Q: There are two sequences to work from, a target and a nanobody (VHH) meant to bind it. The target is a DUF6968 family protein from Steroidobacteraceae, possibly one domain of it: MLNRTFSYIDMNNDCHNVVAIIDAPKKLELPLNAPPGQPGAYACDFRVNGADLDIKGSAFGVDEFHAVLGAFRDLRLQLDALGDRIKFLDIAGWTGIPRMVTLGDSIEVQRRIEAVLDNEHKKRQDELTARRLAAESKEKR
The starting nanobody is: QVQLVESGGALVQPGGSLRLSCAASGFTSSSYLMRWYRQAPGKEREWVAGMESDGSYISYEDSVKGRFTISRDDARNTVYLQMNSLKPEDTAVYYCNVILYEYYWGQGTQVTVSS

A model of the two together, with the target as the first chain:
Amino acid sequence: MLNRTFSYIDMNNDCHNVVAIIDAPKKLELPLNAPPGQPGAYACDFRVNGADLDIKGSAFGVDEFHAVLGAFRDLRLQLDALGDRIKFLDIAGWTGIPRMVTLGDSIEVQRRIEAVLDNEHKKRQDELTARRLAAESKEKR
Amino acid sequence: QVQLVESGGALVQPGGSLRLSCAASGFTSSSYLMRWYRQAPGKEREWVAGMESDGSYISYEDSVKGRFTISRDDARNTVYLQMNSLKPEDTAVYYCNVILYEYYWGQGTQVTVSS
Repeated sequence: MLNRTFSYIDMNNDCHNVVAIIDAPKKLELPLNAPPGQPGAYACDFRVNGADLDIKGSAFGVDEFHAVLGAFRDLRLQLDALGDRIKFLDIAGWTGIPRMVTLGDSIEVQRRIEAVLDNEHKKRQDELTARRLAAESKEKR
Repeated sequence: QVQLVESGGALVQPGGSLRLSCAASGFTSSSYLMRWYRQAPGKEREWVAGMESDGSYISYEDSVKGRFTISRDDARNTVYLQMNSLKPEDTAVYYCNVILYEYYWGQGTQVTVSS
């Protein structure tokens, strides 16, 4: 069982602590006549406890990883609906749960999207390096 | 309530093609498993093909690989089974299955491959 505490500001501007929980994945029983080699079925539940939030669900996958990743994906989507009223580490609107790039249509599509992300990360690193070099140049003067 | 409605079963000659549809409704989860099963007379129900609700994790039983294709229509919450190069051994009632916490089944659609 995994958990994370968020700050939440309700519509009356009252602050709450709320706890998101992802349960351990569990294997579902296959039908009695299941042929050999078919993929399994797994479930992973999640919920948020606290305030009057109605955030909960279940994700299903062919293995434990698939089910757990689905639970994170669906939890993130429901938390995103709260906008800036949800906080993690005192940052409004940030959940600390990354968006996932999944297989989609093909491995080539997934790789193409990931390359775009890599490019943006490189741009940010280049900007940080330039700021550091500029600051170091000022200090030598 | 979960409802699954299969359609598209018919009588077809060997070597022919059919497209089965499964319309799903009555649940709100964005993540679930979809599968096709079939049951021939006097035999146990067997798995044919499966996929996750977003179109990923596609898999097939060995005897239908290369002949059958599972797909979905996101806009209609409908899963398809395209069946090509049909053989008399493919004769069965075909069932759609959705896996949430329970296994939900449609009523089935009859496929008959016969000359």
Where on the target does it sit?

A: On a patch built from strand residues (Ala43, Asp45, Ser58 to Gly61), helix residues (His66, Arg73, Asp74) and loops (Lys26, Leu28, Leu30, Pro31, Gln38 to Val62 in part, and Thr102 to Gly104). The patch mixes greasy surface with charges of both signs. At the start, the binder's Tyr101 spans Lys26 to Phe60, its Arg35 hydrogen-bonds to the backbone of Pro39 and Gly40, and its Glu52 and Asp54 pair with Arg73. Numbering runs sequentially along each chain, not by an antibody scheme. None of these nanobodies has been made or tested: structures and binding effects alike are computed.

Q: The starting nanobody is the first reference. Take I99L, in CDR3. Is its effect on affinity positive, negative, or null?

A: Negative, by prediction; the reference stays. Ile99 rests on the target's Ala41. With Leu99 the model settles on no dependable pose, so its new contacts can't be read. The two side chains are similarly greasy, and the contacts don't explain the loss.

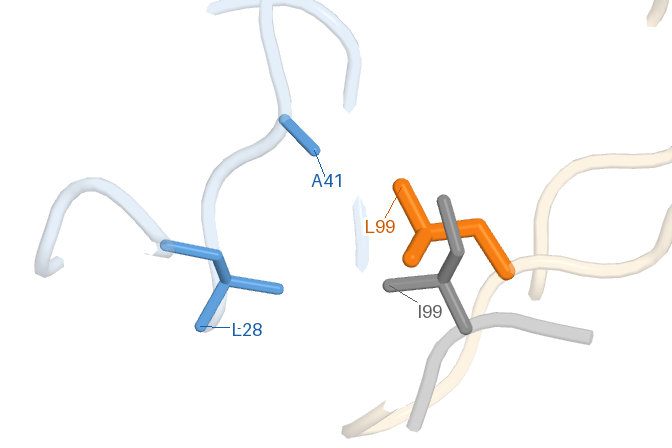
I99L in close-up, with the old side chain in gray, the new one in orange and the target's Leu28 and Ala41 in blue. Each close-up shows one of several predicted models, with close polar atoms joined by dashes; some don't hold up in repeat predictions, and the text doesn't count them.

Q: Next, S56G in CDR2 together with I99V in CDR3. Is this pair a neutral change as far as binding goes?

A: No, it's predicted to be strongly beneficial, and this design becomes the reference, carrying Gly56 and Val99. Ser56 has no steady target contact; Gly56 lightly meets Leu103 and Gly104. Val99 lightly touches Leu28, Ala41 and Phe60 of the target. Elsewhere, the binder's Ser31 now hydrogen-bonds to Arg73 and Asp74 and joins Phe60 backbone to backbone. That fuller polar network may help, but the replacements can't be credited separately.

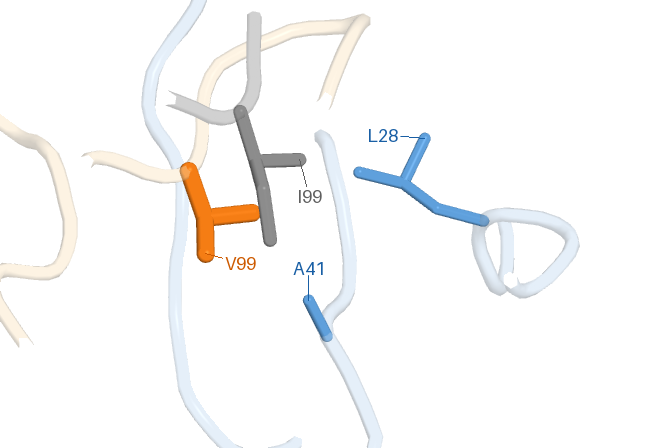
I99V in close-up, with the target's Leu28 and Ala41.

Q: Now Y101D, also in CDR3. Does it damage the interface between this binder and the target?

A: Yes, predicted binding suffers badly, so the reference holds. Tyr101 hydrogen-bonds to the target's Lys26 and Asp45 and lies against Leu28, Ala43 and Phe60. Asp101 yields no trustworthy pose. A likely reason is that a small acid can't replace the aromatic ring on this greasy surface.

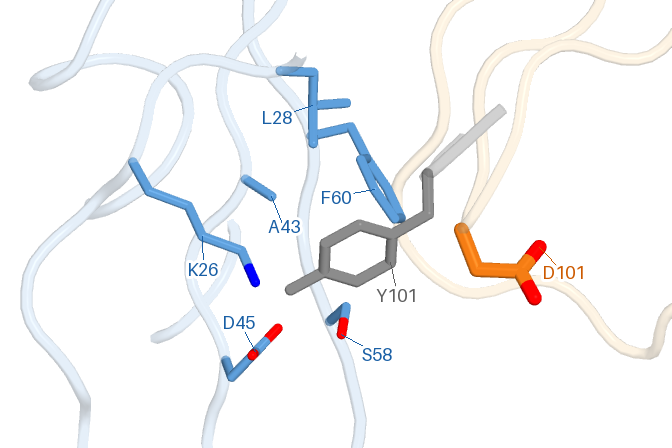
Y101D in close-up, with the target's Lys26, Leu28, Ala43, Asp45, Ser58 and Phe60.

Q: What about L33P in CDR1 with G56D in CDR2? Is the effect on affinity positive, negative, or null?

A: Strongly negative, as predicted, and the reference is unchanged. Leu33 nestles among the target's Ala41, Phe60, Gly61 and Val62, while Gly56 only grazes Leu103 and Gly104. Neither new residue gets a pose worth reading. Losing leucine's greasy contact may matter, but the pair doesn't show which replacement does the harm.

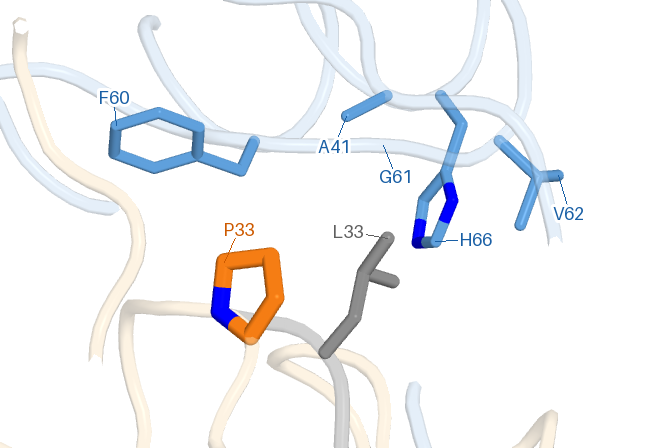
L33P in close-up, with the target's Ala41, Phe60, Gly61, Val62 and His66.

Q: Consider S29H in CDR1 and G55Y in CDR2, made together. Neutral for binding?

A: No, detrimental by prediction; the reference stays. Ser29's side chain hydrogen-bonds to the backbone of the target's Ser58, whereas His29 only brushes Ser58 and Phe60. Tyr55 does gain a firmer contact with Gly104. Meanwhile the binder's Ser31 loses its hydrogen bonds to Arg73 and Asp74. The lost polar contacts probably outweigh what tyrosine adds, though the two replacements remain entangled.

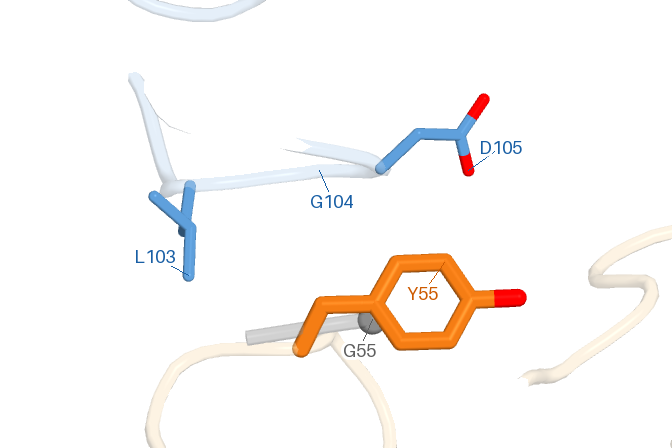
G55Y in close-up, with the target's Leu103, Gly104 and Asp105.

Q: Would Y57F in CDR2, combined with L100E in CDR3, damage the interface?

A: Yes, binding is predicted to suffer, and the reference is kept. Tyr57 touches the target's Val62 and His66; Phe57 keeps only His66. Glu100 still lies against Phe60, as Leu100 does, but an acid is probably a poorer partner for that greasy ring. Ser31 also loses its hydrogen bonds to Arg73 and Asp74. The pair leaves the blame unassigned.

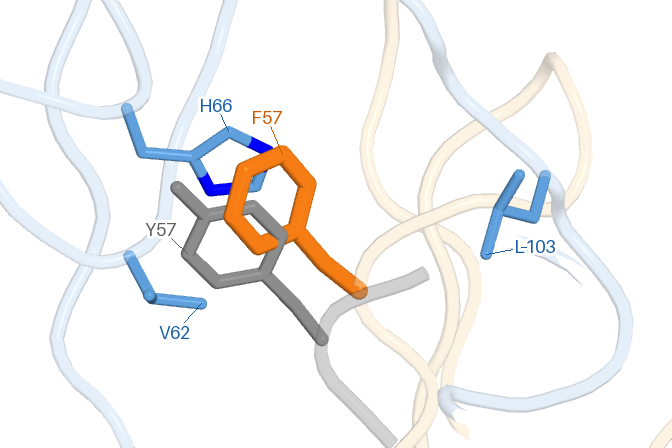
Y57F in close-up, with the target's Val62, His66 and Leu103.

Q: S31H in CDR1 and L100Q in CDR3: is their joint effect on affinity positive, negative, or null?

A: Negative, and the predicted loss is large; the reference is unchanged. Ser31 sits against the target's Ala59, pairs with Phe60 through the backbone, and hydrogen-bonds to Arg73 and Asp74. Leu100 covers Phe60. The model offers no reliable placement for His31 or Gln100. Histidine's bulk may not fit where serine does, but either replacement could be responsible.

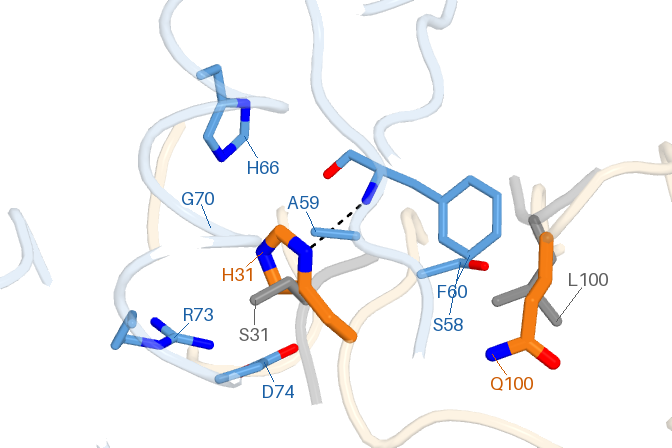
S31H and L100Q in close-up, with the target's Ser58, Ala59, Phe60, His66, Gly70, Arg73 and Asp74.

Q: Now E52D alone, in CDR2. Is it a neutral change as far as binding goes?

A: No, it's predicted to be beneficial, and Asp52 joins Gly56 and Val99 in the reference. Glu52 touches and hydrogen-bonds to the target's His66 and forms a salt bridge with Arg73. Asp52 keeps the His66 interactions but not the salt bridge. On contacts alone one would expect a loss, so they don't explain the gain.

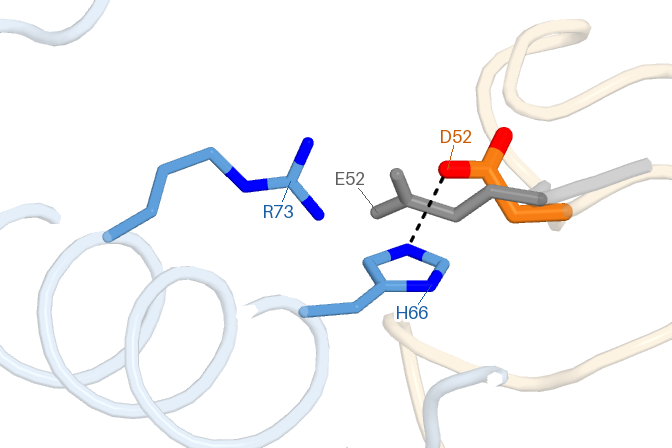
E52D in close-up, with the target's His66 and Arg73.

Q: Does S30P, in CDR1, damage the interface?

A: No, predicted binding holds at about the same level, and the reference keeps Ser30. Ser30 hydrogen-bonds to the target's Asp74; Pro30 rests against that same residue instead. The new contact perhaps makes up for the lost hydrogen bond.

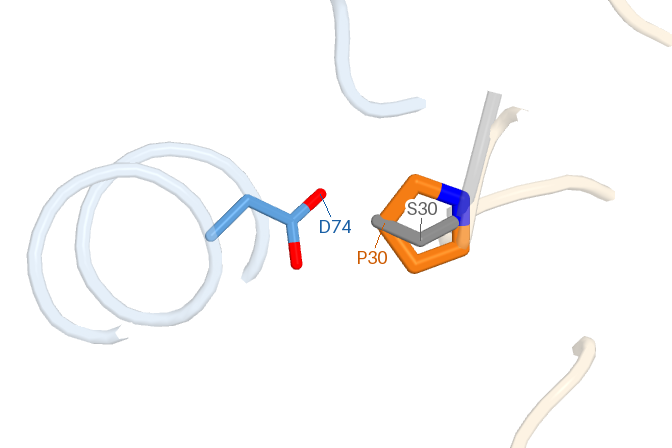
S30P in close-up, with the target's Asp74.

Q: And S31D in CDR1 with D52L in CDR2? Positive, negative, or null for affinity?

A: Strongly negative, by prediction, so the reference stays. Ser31 has its contacts with Ala59, Phe60, Arg73 and Asp74 of the target, and Asp52 has its hydrogen bond to His66. With both replaced, no pose is reliable enough to interpret. Leucine can't make a side-chain hydrogen bond to His66, which may contribute, but the two changes can't be separated.

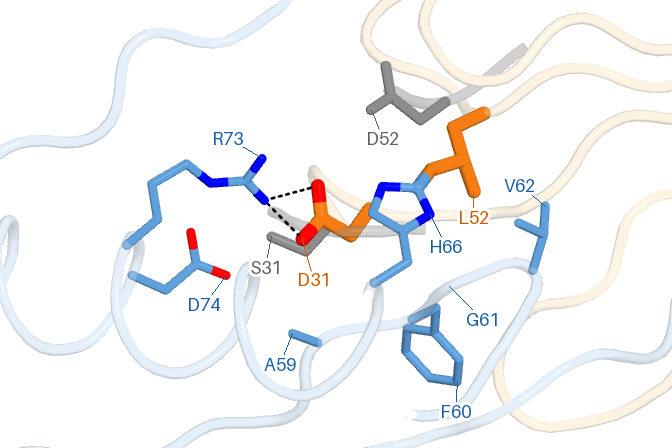
S31D and D52L in close-up, with the target's Ala59, Phe60, Gly61, Val62, His66, Arg73 and Asp74.

Q: Take Y57K, a single replacement in CDR2. Is it neutral for binding?

A: No, it's predicted to be severely detrimental; the reference is unchanged. Tyr57 lies against the target's Val62 and His66, and Lys57 has no well-defined place in the model. A charged, flexible chain is probably a poor substitute for an aromatic ring beside valine.

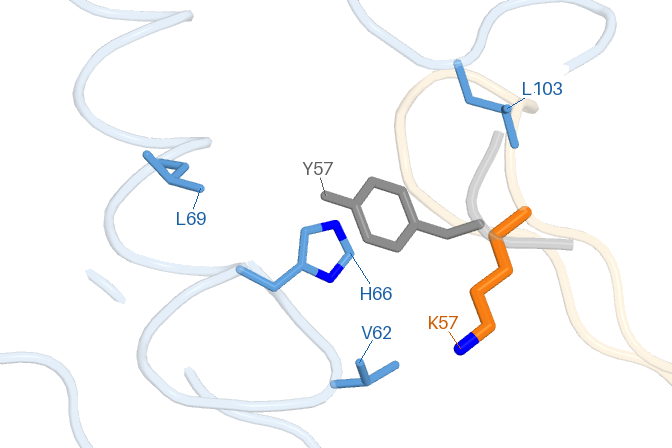
Y57K in close-up, with the target's Val62, His66, Leu69 and Leu103.

Q: Would S31A and R35I, both in CDR1, damage the interface?

A: Yes, with a large predicted loss, and the reference holds. Ser31 supplies hydrogen bonds to the target's Arg73 and Asp74, and Arg35 supplies others to the backbone of Pro39 and Gly40. Neither alanine nor isoleucine has a side chain that can hydrogen-bond, a likely reason for the loss. The model gives no firm pose, and the shares of blame stay unknown.

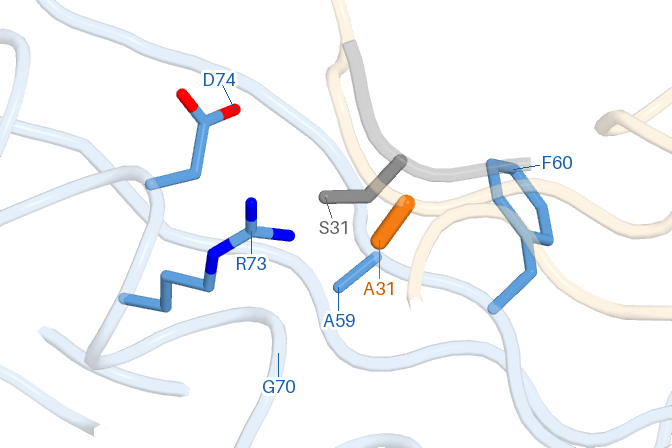
S31A in close-up, with the target's Ala59, Phe60, Gly70, Arg73 and Asp74.

Q: What is the effect on affinity of R35L in CDR1 with D52Y in CDR2: positive, negative, or null?

A: Negative again by prediction, and by a wide margin; the reference stays. Leu35 still touches the target's Pro39 but loses arginine's hydrogen bonds to the backbone there and at Gly40. Tyr52 actually broadens its contact, reaching Phe60, Gly61, Val62 and His66. That extra surface evidently doesn't compensate, perhaps because of the polar contacts lost at position 35.

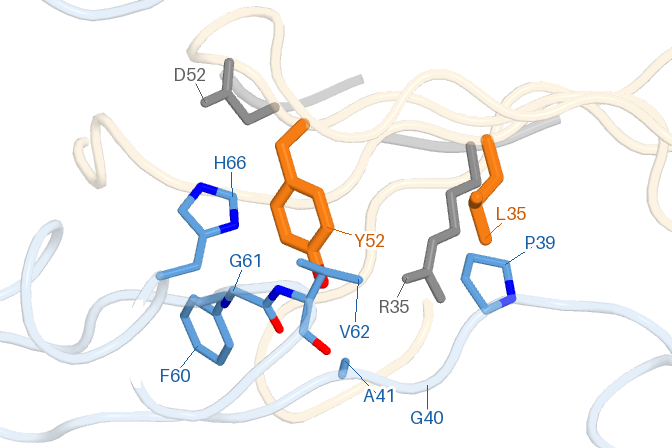
D52Y and R35L in close-up, with the target's Pro39, Gly40, Ala41, Phe60, Gly61, Val62 and His66.

Q: R35F, with G56S returning the starting serine in CDR2: a neutral change?

A: No, a strongly detrimental one, as predicted; the reference is kept. Phe35 also stays against Pro39 without the backbone hydrogen bonds. Ser56 gains a hydrogen bond to the target's His66 and contact with Thr102, yet the design still falls far behind. Greasy contact at position 35 seems insufficient, though the pairing leaves some doubt.

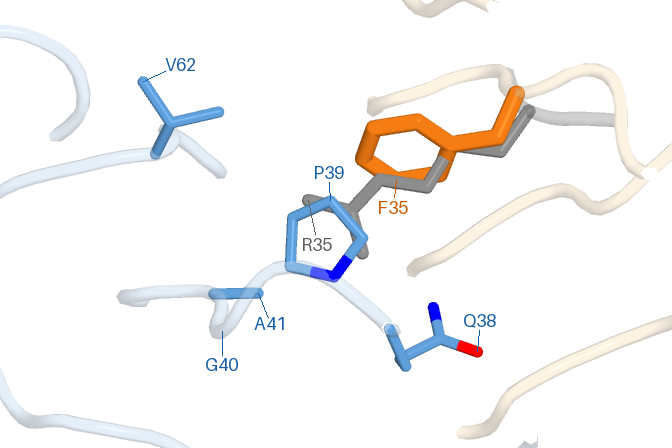
R35F in close-up, with the target's Gln38, Pro39, Gly40, Ala41 and Val62.

Q: Then R35S by itself. Does it damage the interface?

A: Yes, predicted binding suffers badly, and the reference is unchanged. Ser35 makes no steady contact with the target, so arginine's touch on Pro39 and its hydrogen bonds to the Pro39 and Gly40 backbone all go. Serine is polar but probably too short to reach. Here the loss belongs to position 35 alone.

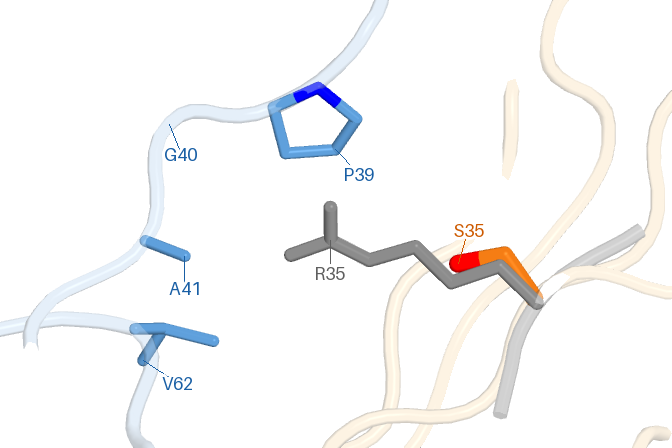
R35S in close-up, with the target's Pro39, Gly40, Ala41 and Val62.

Q: Consider S30P again, now joined by Y103W in CDR3. Is the effect on affinity positive, negative, or null?

A: Positive, by prediction, and this design becomes the reference. Pro30 touches the target's Asp74, and its backbone hydrogen-bonds to Arg73. Tyr103 meets only Pro31, while Trp103 covers Leu30, Pro31 and Gln38. Since S30P alone is predicted to be about neutral, the larger aromatic ring is the likelier source of the gain, though the two may work together.

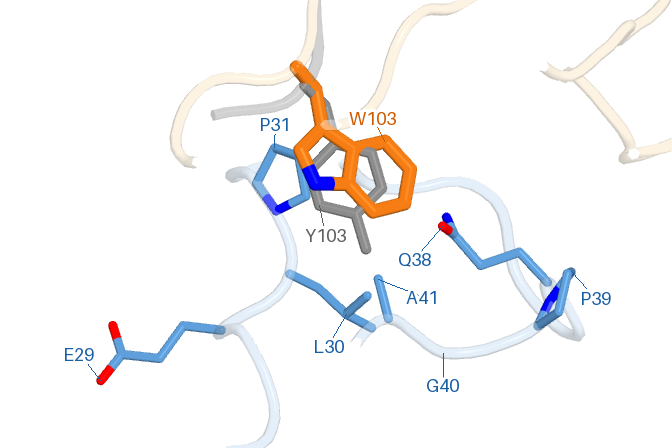
Y103W in close-up, with the target's Glu29, Leu30, Pro31, Gln38, Pro39, Gly40 and Ala41.

Q: Which design comes out best overall?

A: That latest one, with S30P, E52D, S56G, I99V and Y103W relative to the start. It is predicted to bind far better than the starting nanobody, with moderate confidence in its modelled interface. Its sequence is: QVQLVESGGALVQPGGSLRLSCAASGFTSPSYLMRWYRQAPGKEREWVAGMDSDGGYISYEDSVKGRFTISRDDARNTVYLQMNSLKPEDTAVYYCNVVLYEWYWGQGTQVTVSS

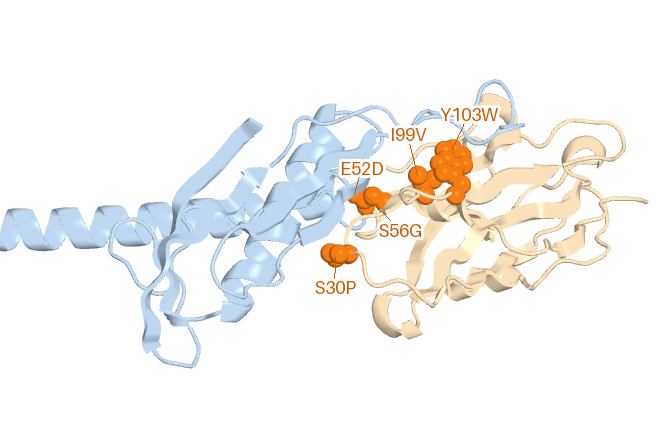
The whole final complex, target in pale blue and binder in pale orange, with the side chains that differ from the start as orange spheres.

Q: So what does this target want from a binder?

A: The predictions most clearly favor keeping Arg35, Tyr57 and Tyr101. Position 35 needs a long side chain that hydrogen-bonds to the Pro39 and Gly40 backbone; serine alone fails there, and every greasy substitute appears in a losing design. Position 57 wants an aromatic ring against Val62 and His66, not lysine; whether tyrosine's hydroxyl matters is unresolved. Position 101 wants an aromatic ring with a polar end, among Leu28, Phe60, Lys26 and Asp45, not a small acid.

At position 52, a short acid facing His66 is favored over glutamate, for reasons the contacts don't show; leucine and tyrosine fare badly there, but only in pairs. A broad aromatic at 103 suits Leu30, Pro31 and Gln38, and proline at 30 is tolerated.

Other lessons are tentative because the edits came together. Small, polar Ser31 looks worth keeping near Arg73 and Asp74, as do greasy Leu33 and Leu100 near Phe60. Valine at 99 and glycine at 56 arrive as a successful pair, while leucine at 99 is disfavored. Above all, added contact is no guarantee: the predictions disfavor trading away Arg35's hydrogen bonds, even when a neighboring residue covers more surface.